# Reading the interface between a minibinder and a DUF86 protein

We begin with a minibinder of 65 residues whose two helices rest against our target, a DUF86 domain-containing protein from Bacillota. Helix 2 supplies most of the contact, with helix 1 joining in alongside.

Here is the target: MVEEKLVRTKLKELRSYLNQLDKYQEITVEELENNLEQRWVIERGLQLSIQLVLDIGNHILSEEGITVNNYTGILKELGELEVIPPEFAKKIKGMAGFRNVLVHDYMEVDLELLVRVINNSLKDFKKFAQYILDYLNNN

And here is the starting binder: MTKEEYLAESARLYGMFGKRLKEIYAESRKTGDEDQFKFDVMENFYDMDETIDALTEKYEREQAQ

Co-folded model of the target and the binder:
């Protein structure tokens, strides 16, 4: 279907961004303090990756006849429908808030947080992508 | 509430959640528990989004009346 092709295209884009972010594994706070271009790439890459996660989720909910009023509820609803495991949805439920901090200068982004996300949390984006592929293949 | 009051309260809330984030970071350095760190960070951002959305909805509702 045309809509399934759209989701698969977005998953391809997500994997591409994650592959680029993987190049920054083992990065340190000092490296980010001293390289503004790396900081921009990481922040933008994370922002775009989270946006893809939320857009994919919202599209699936819309096809299931569910309307959410804001991005905060998207991941919760995906878990309730078991598109992604409910326990996984709980682990990532704050992504919308994190994305909002990255897009808007409401508060300074802690470089230590960026480092910890790059080094320890990219696997959650990859798990999300795999769960969505499994959902598409079984529906 | 006025626009000035809304902006001031919004700024105060973002400051509060930013301070909580720093506390979460400090606790994780004491324990070394990365899984708990990730959970606490996600809870903080979720709570932040819900709290700010509620404030914004209240402000917008009052402007529409």
């Amino acid at each position: 279907m045309v809509e399934e092709k759209l989701v698969r295209t977005k998953l391809k884009e997500l994997r591409s961004y994650l592959n680029q972010l993987d190049k920054y594994q083992e990065i340190t706070v000092e490296e980010l303090e001293n390289n503004l271009e790396q900081r921009w790439v990481i922040e933008r890459g994370l922002q775009l990756s989270i946006q893809l996660v939320l857009d994919i989720g919202n599209h699936i909910l819309s096809e299931e006849g569910i309307t959410v009023n804001n991005y905060t509820g998207i991941l919760k609803e995906l878990g309730e429908l078991e598109v992604i495991p409910p326990e996984f949805a709980k682990k990532i439920k704050g992504m919308a808030g994190f994305r909002n901090v990255l897009v808007h200068d409401y508060m300074e982004v802690d470089l230590e947080l960026l480092v910890r996300v790059i080094n320890n949390s990219l696997k959650d984006f990859k798990k999300f992508a795999q769960y969505i592929l499994d959902y598409l293949n079984n529906n | 509430m006025t626009k000035e009051e809304y902006l001031a309260e919004s700024a105060r809330l973002y400051g509060m959640f930013g301070k909580r984030l720093k506390e979460i970071y400090a606790e994780s350095r004491k324990t070394g528990d990365e899984d708990q760190f990730k959970f606490d960070v996600m809870e903080n951002f979720y709570d932040m989004d819900e709290t700010i959305d509620a404030l914004t909805e209240k402000y917008e509702r009052e402007q529409a009346q």

Every structure and binding effect we discuss is a model's prediction, and experiments might tell a different story.

In the middle of helix 2, the binder's Met42, Phe45 and Met48 cover a largely nonpolar patch around the target's Gly94 and Gly97. Glycine has no side chain, so a partner can come close to the backbone there. Polar contacts flank this patch: binder Glu34 pairs with target Arg116 on one side, and binder Asp49 hydrogen-bonds to target Thr72 and Asn100 on the other.

Each candidate is made from the best design so far, which we call the reference, and is compared with it. Edits are always to the binder.

## Y14V

The predicted consequence of Y14V is weaker binding. Tyr14, on helix 1, rests against the target's Tyr106, and with valine there the binder cannot be placed with confidence. A short, branched side chain probably cannot span a gap that an aromatic ring can. The starting design remains our reference.

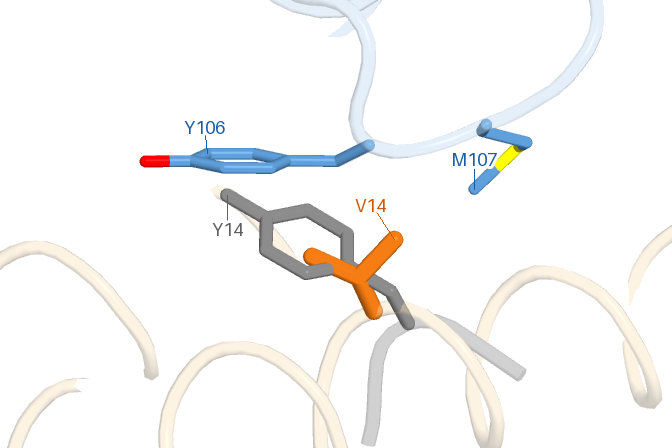
Y14V beside target Tyr106 and Met107, with the old side chain in gray, the new one in orange and target residues in blue. Each close-up shows one of several predicted models, with close polar atoms joined by dashes; the text counts only contacts that most of the models share.

## F37E and F45S

In the candidate with F37E and F45S, the modelled interaction is weakened. In the reference, Phe37 lies against target Arg116, while Phe45 covers the target's Gly94, Gly97, Phe98, Val101 and Leu113. No reliable arrangement emerges with the polar replacements. Lost nonpolar surface is a likely cause, though we cannot divide the blame, and we keep both rings.

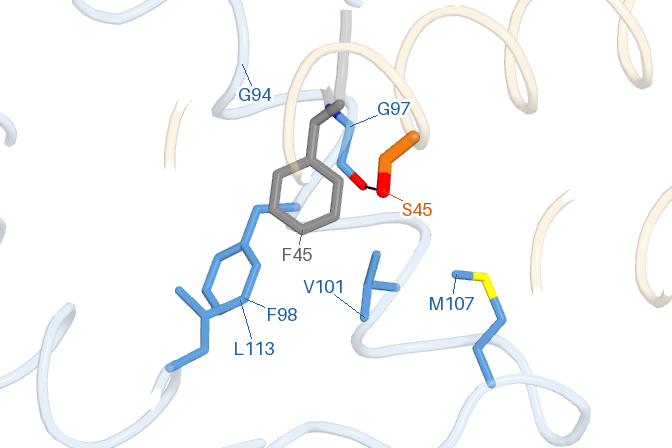
F45S with target Gly94, Gly97, Phe98, Val101, Met107 and Leu113.

## K38H and F45V

For K38H with F45V, the computed change in binding is essentially none. Lys38, on helix 2, forms a salt bridge with target Asp124; histidine hydrogen-bonds to it instead and touches target Lys91 and Asn120. Val45 keeps most of the phenylalanine's partners but falls short of target Leu113, while the binder's Val41 and Met42 pick up target Phe98. A smaller nonpolar residue thus seems tolerable at 45, at least alongside His38. Neither edit is carried forward.

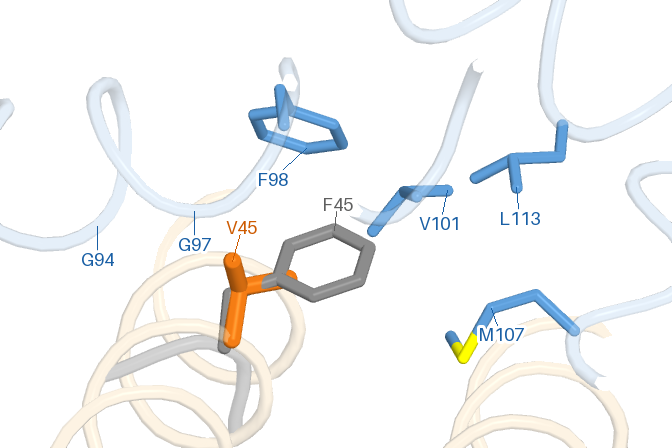
F45V among target Gly94, Gly97, Phe98, Val101, Met107 and Leu113.

## F39M and D53N

The expected consequence of F39M with D53N is much stronger binding. Both sit on helix 2. Phe39 has no lasting partner, whereas flexible Met39 lies against target Lys90 and Lys91, whose side chains are hydrocarbon up to their charged tips. Asp53 only grazes target Asn70 and Thr72, whereas neutral Asn53 hydrogen-bonds to Thr72. Either change could contribute, and this candidate becomes the reference with both.

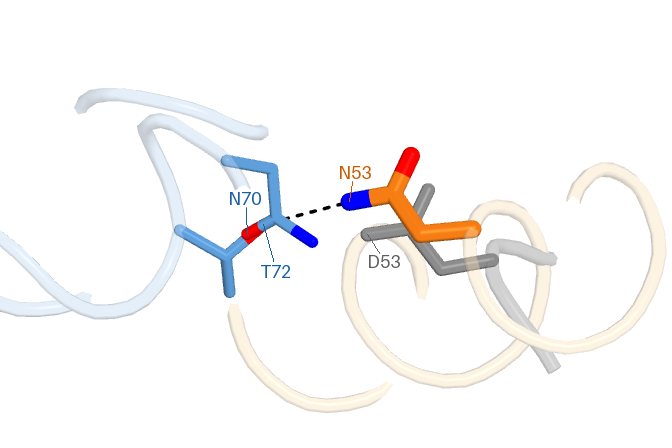
D53N next to target Asn70 and Thr72.

## M42W

In the M42W candidate, the interaction with the target is predicted to weaken. Met42 fits against target Ile92 and Gly94. Tryptophan keeps Gly94 but exchanges Ile92 for Met95 and Phe98. Meanwhile, binder Phe37 loses target Leu113, and binder Met39 loses target Lys91. The bulky ring may be making room for itself at its neighbours' expense, and the reference stands.

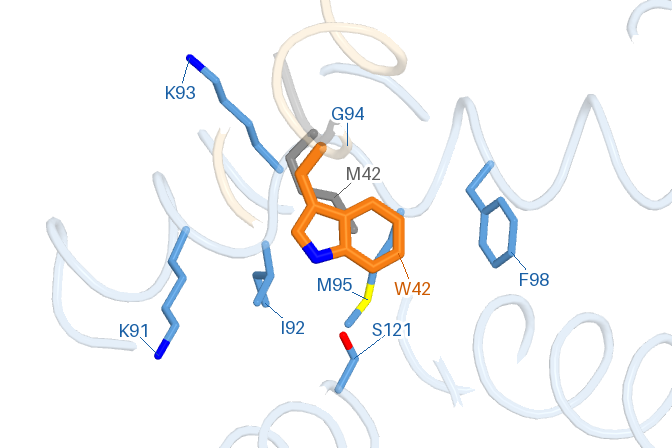
M42W with the target stretch from Lys91 to Met95, plus Phe98 and Ser121.

## F37R and F45Y

The modelled change in binding for F37R with F45Y is a large decrease. Both phenylalanines touch target Leu113 in the reference, and the candidate has no dependable placement to inspect. Plausibly, Arg37 brings a positive charge too near target Arg116, or Tyr45 pushes a hydroxyl into the nonpolar patch. We take neither edit.

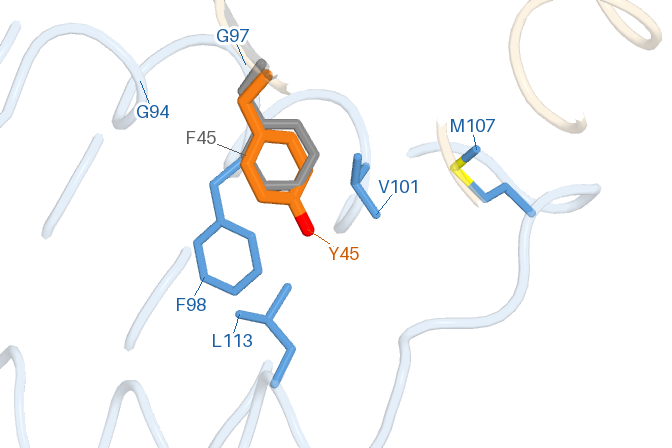
F45Y facing target Gly94, Gly97, Phe98, Val101, Met107 and Leu113.

## E50Q

The predicted result of E50Q is preserved binding. Glu50, on helix 2, only brushes target Thr72, and glutamine settles more fully against it. Neither that contact nor the removal of the charge appears to matter much, so the reference keeps glutamate.

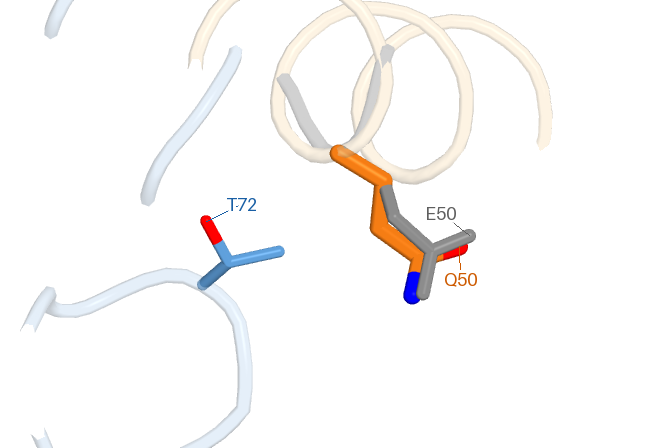
E50Q beside target Thr72.

## M39D

In the M39D candidate, the computed interaction is about the same. Methionine's packing against target Lys90 and Lys91 gives way to a glancing contact between aspartate and Lys91. That packing therefore looks dispensable, which hints that the earlier gain owes more to Asn53, or to removing Phe39. Met39 stays in the reference.

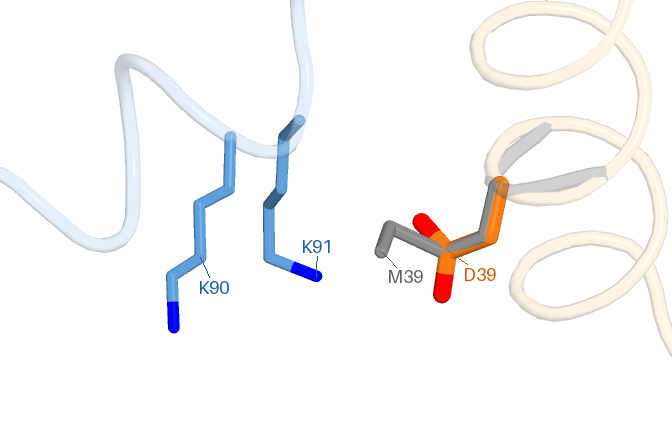
M39D near target Lys90 and Lys91.

## M42L

For M42L, the expected change in binding is a steep decrease. Where methionine nestles against target Ile92 and Gly94, leucine leaves the binder without a convincing position. Both are hydrophobic and similar in size, so the likely issue is shape: leucine branches where methionine is slim and flexible. We retain methionine.

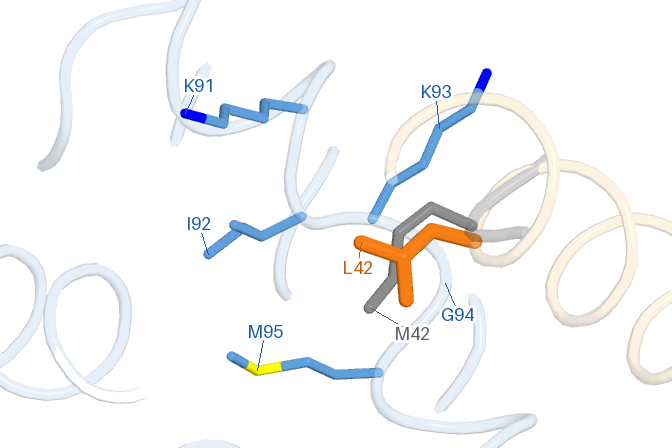
M42L along the target segment from Lys91 to Met95.

## K38L

The modelled consequence of K38L is stronger binding. Lys38 gives up its salt bridge to target Asp124, and leucine merely skims target Asn120 and Ser121. Elsewhere, binder Val41 gains target Leu113, while binder Phae45 loses target Met107. These contacts do not readily explain the improvement, although exposed salt bridges are often worth little because water competes for both charges. This candidate is our new reference.

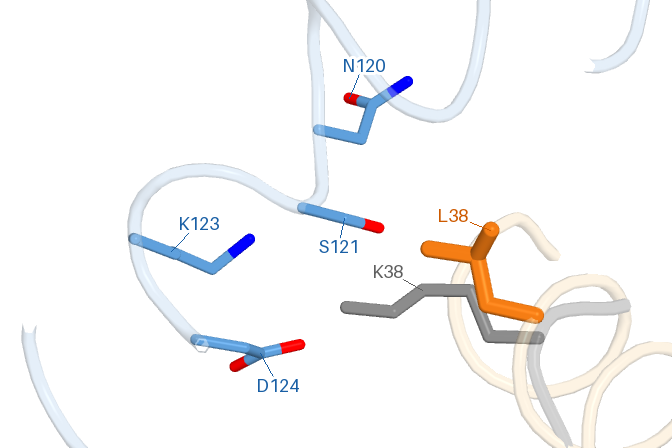
K38L with target Asn120, Ser121, Lys123 and Asp124.

## S10R

In the S10R candidate, the interaction is predicted to hold steady. Ser10, on helix 1, has no consistent contact with the target, while the longer arginine reaches target Tyr106. Perhaps the cost of restraining such a mobile side chain offsets the new contact. The reference is unchanged.

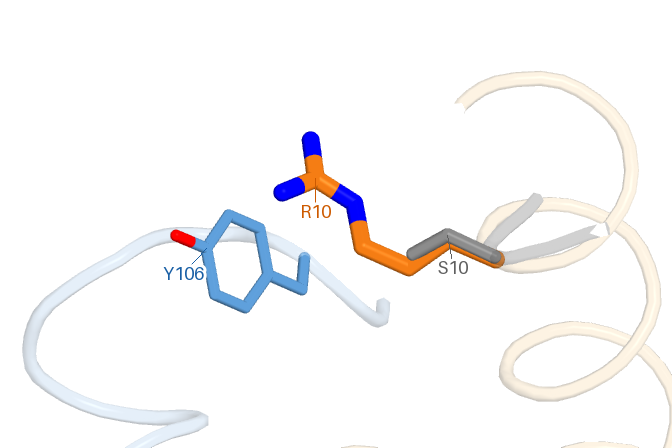
S10R next to target Tyr106.

## M42W alongside Leu38

The computed change in binding for M42W, now in a binder carrying Leu38, is a decrease. Tryptophan trades methionine's contacts with target Lys91 and Ile92 for Met95 and Phe98. Despite some gains elsewhere, binder Phe37 again loses target Leu113, binder Phe45 loses target Gly94, and the salt bridge from binder Glu43 to target Lys93 breaks. Seeing this in two backgrounds supports the idea that the ring is too bulky, and Met42 stays.

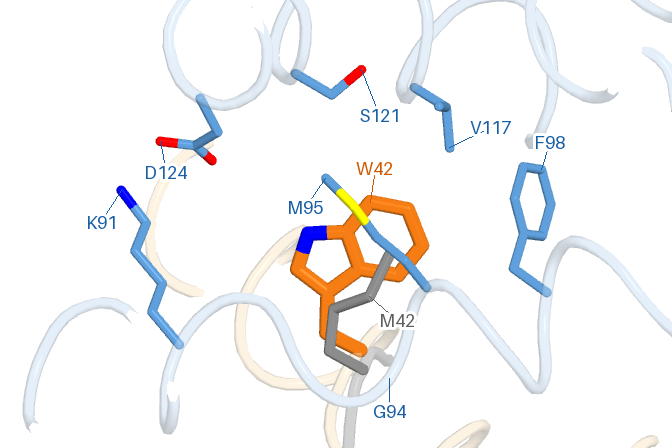
M42W amid target Lys91, Gly94, Met95, Phe98, Val117, Ser121 and Asp124.

## E50L

The expected result of E50L is that binding is preserved. Leucine leans on target Thr72, which glutamate scarcely reaches. Charged, neutral polar and hydrophobic side chains all fare alike here, suggesting that position 50 is peripheral. We leave the reference as it is.

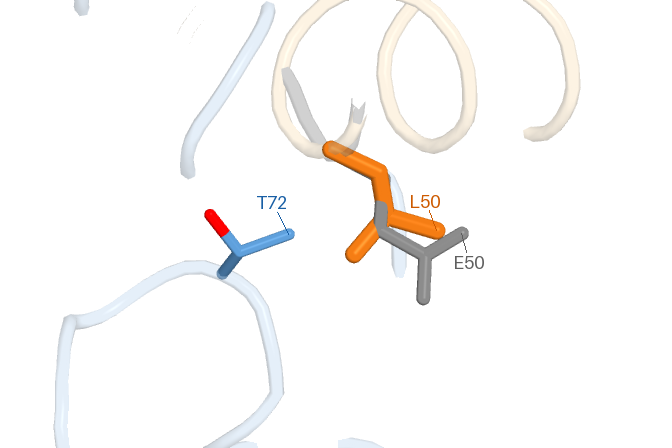
E50L beside target Thr72.

## Y14F and E34L

In the candidate combining Y14F and E34L, the modelled interaction is greatly weakened, and no trustworthy complex emerges. Y14F removes the hydroxyl from the ring that meets target Tyr106. E34L, early in helix 2, removes the carboxylate that pairs with target Arg116 and hydrogen-bonds to target Asn120. The second looks chemically more drastic, but this pair cannot tell us which edit is responsible. Both are set aside.

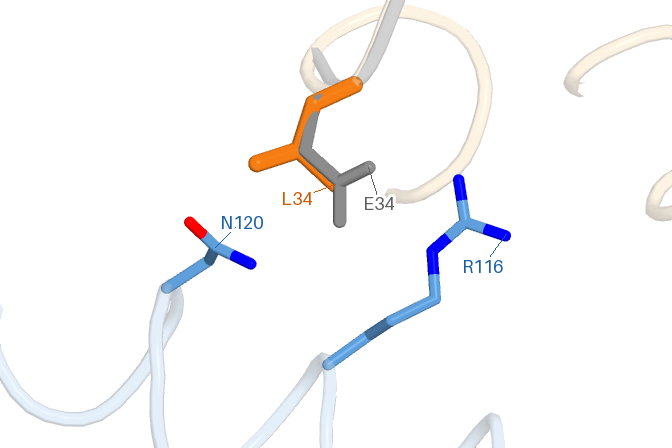
E34L, laid onto the earlier design's pose, with target Arg116 and Asn120.

## Y25I

The predicted change in binding for Y25I is an increase. On helix 1, isoleucine touches target Asp110 and Glu112, just as tyrosine does. The differences appear elsewhere: binder Leu21 now reaches target Leu113, and binder Met42 adds target Met95. The smaller side chain may let the binder settle more snugly. This candidate becomes the reference.

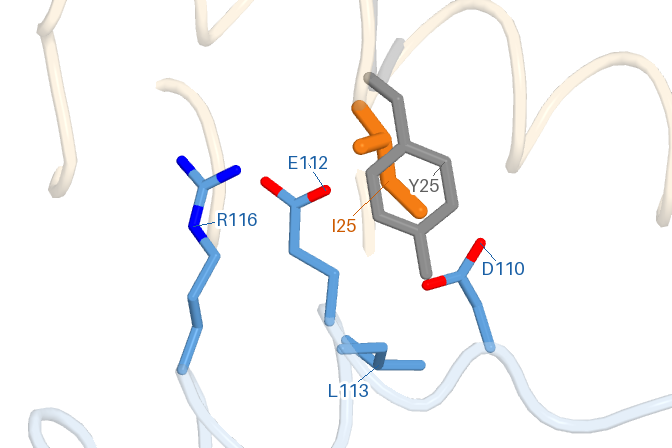
Y25I with target Asp110, Glu112, Leu113 and Arg116.

## E34D and M42E

The computed consequence of E34D with M42E is much weaker binding. The shorter Asp34 keeps the salt bridge to target Arg116 but loses target Asn120. Glu42 still touches target Lys91 and Ile92 and hydrogen-bonds to the backbone of Gly94, but it loses Met95. The reduced reach at 34 could be costly, as could drawing a charge out of water at 42. Neither edit goes forward.

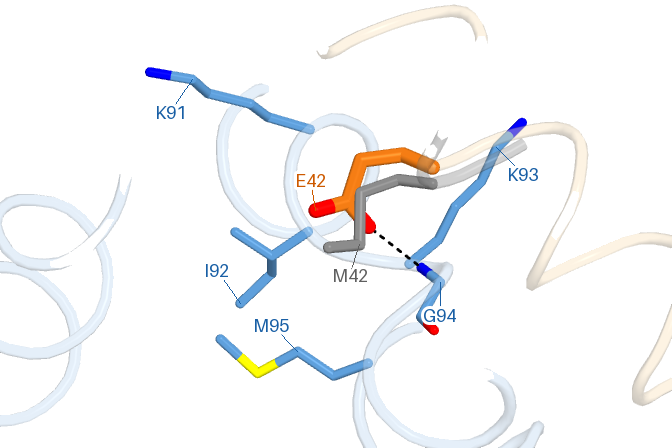
M42E against the target segment from Lys91 to Met95.

## V41L and Y46Q

In the candidate with V41L and Y46Q, the interaction is expected to be far weaker. Within helix 2, Leu41 touches target Leu113 as valine does, while Gln46 keeps target Lys93 but loses tyrosine's contact with Thr72. The binder's Phe37 and Phe45 both lose Leu113, and its Met42 loses target Lys91. Leucine may crowd its neighbours, or the missing ring may unsettle the helix. The reference stands.

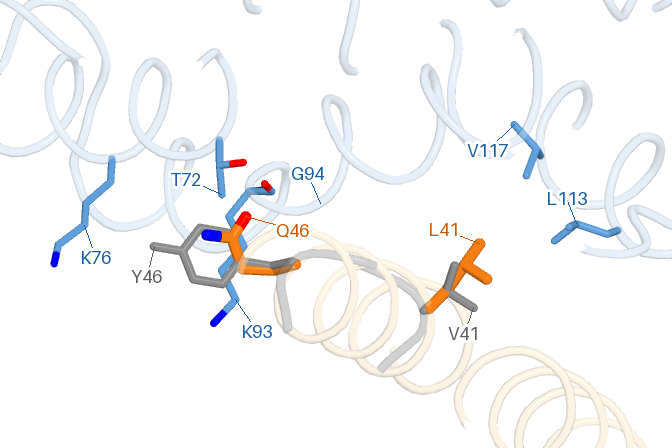
Y46Q and V41L with target Thr72, Lys76, Lys93, Gly94, Leu113 and Val117.

## What this target wants from a binder

The best design carries Y25I, K38L, F39M and D53N. It is predicted to bind far better than the start, through a confidently modelled interface.

Its sequence is: MTKEEYLAESARLYGMFGKRLKEIIAESRKTGDEDQFLMDVMENFYDMDETINALTEKYEREQAQ

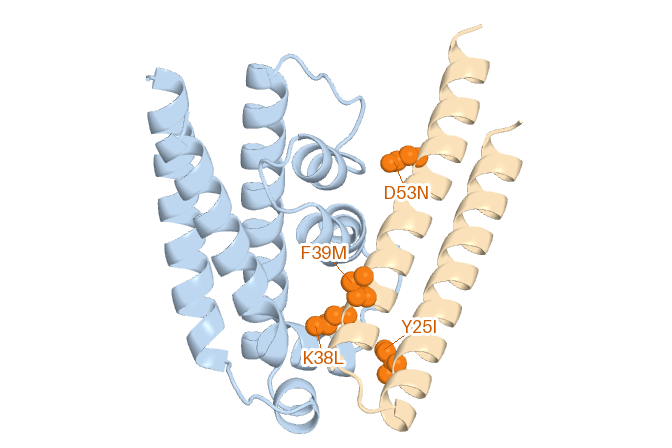
The whole final complex, with the target in pale blue, the binder in pale orange and side chains that differ from the start as orange spheres.

The predictions favor a nonpolar face on helix 2, fitted to the target's Gly94, Gly97, Val101 and Leu113. Binder position 42 prefers slender methionine to leucine or tryptophan. Phe37, Val41, Phe45, Tyr46 and Met48 complete that face, though the first four change only in paired edits and Met48 is untested.

Around it, the favored design keeps polar partners: binder Glu34 for target Arg116 and Asn120, binder Glu43 for target Lys93, and binder Asp49 and Asn53 for target Thr72. Elsewhere on the binder, the predictions prefer tyrosine to valine at 14, isoleucine to tyrosine at 25, and leucine to lysine at 38. Positions 10, 39 and 50 look tolerant.

They disfavor extra bulk or branching at 42, along with paired edits that make the central face more polar or give up Glu34. Above all, they favor side chains that fit while leaving their neighbours seated on the target.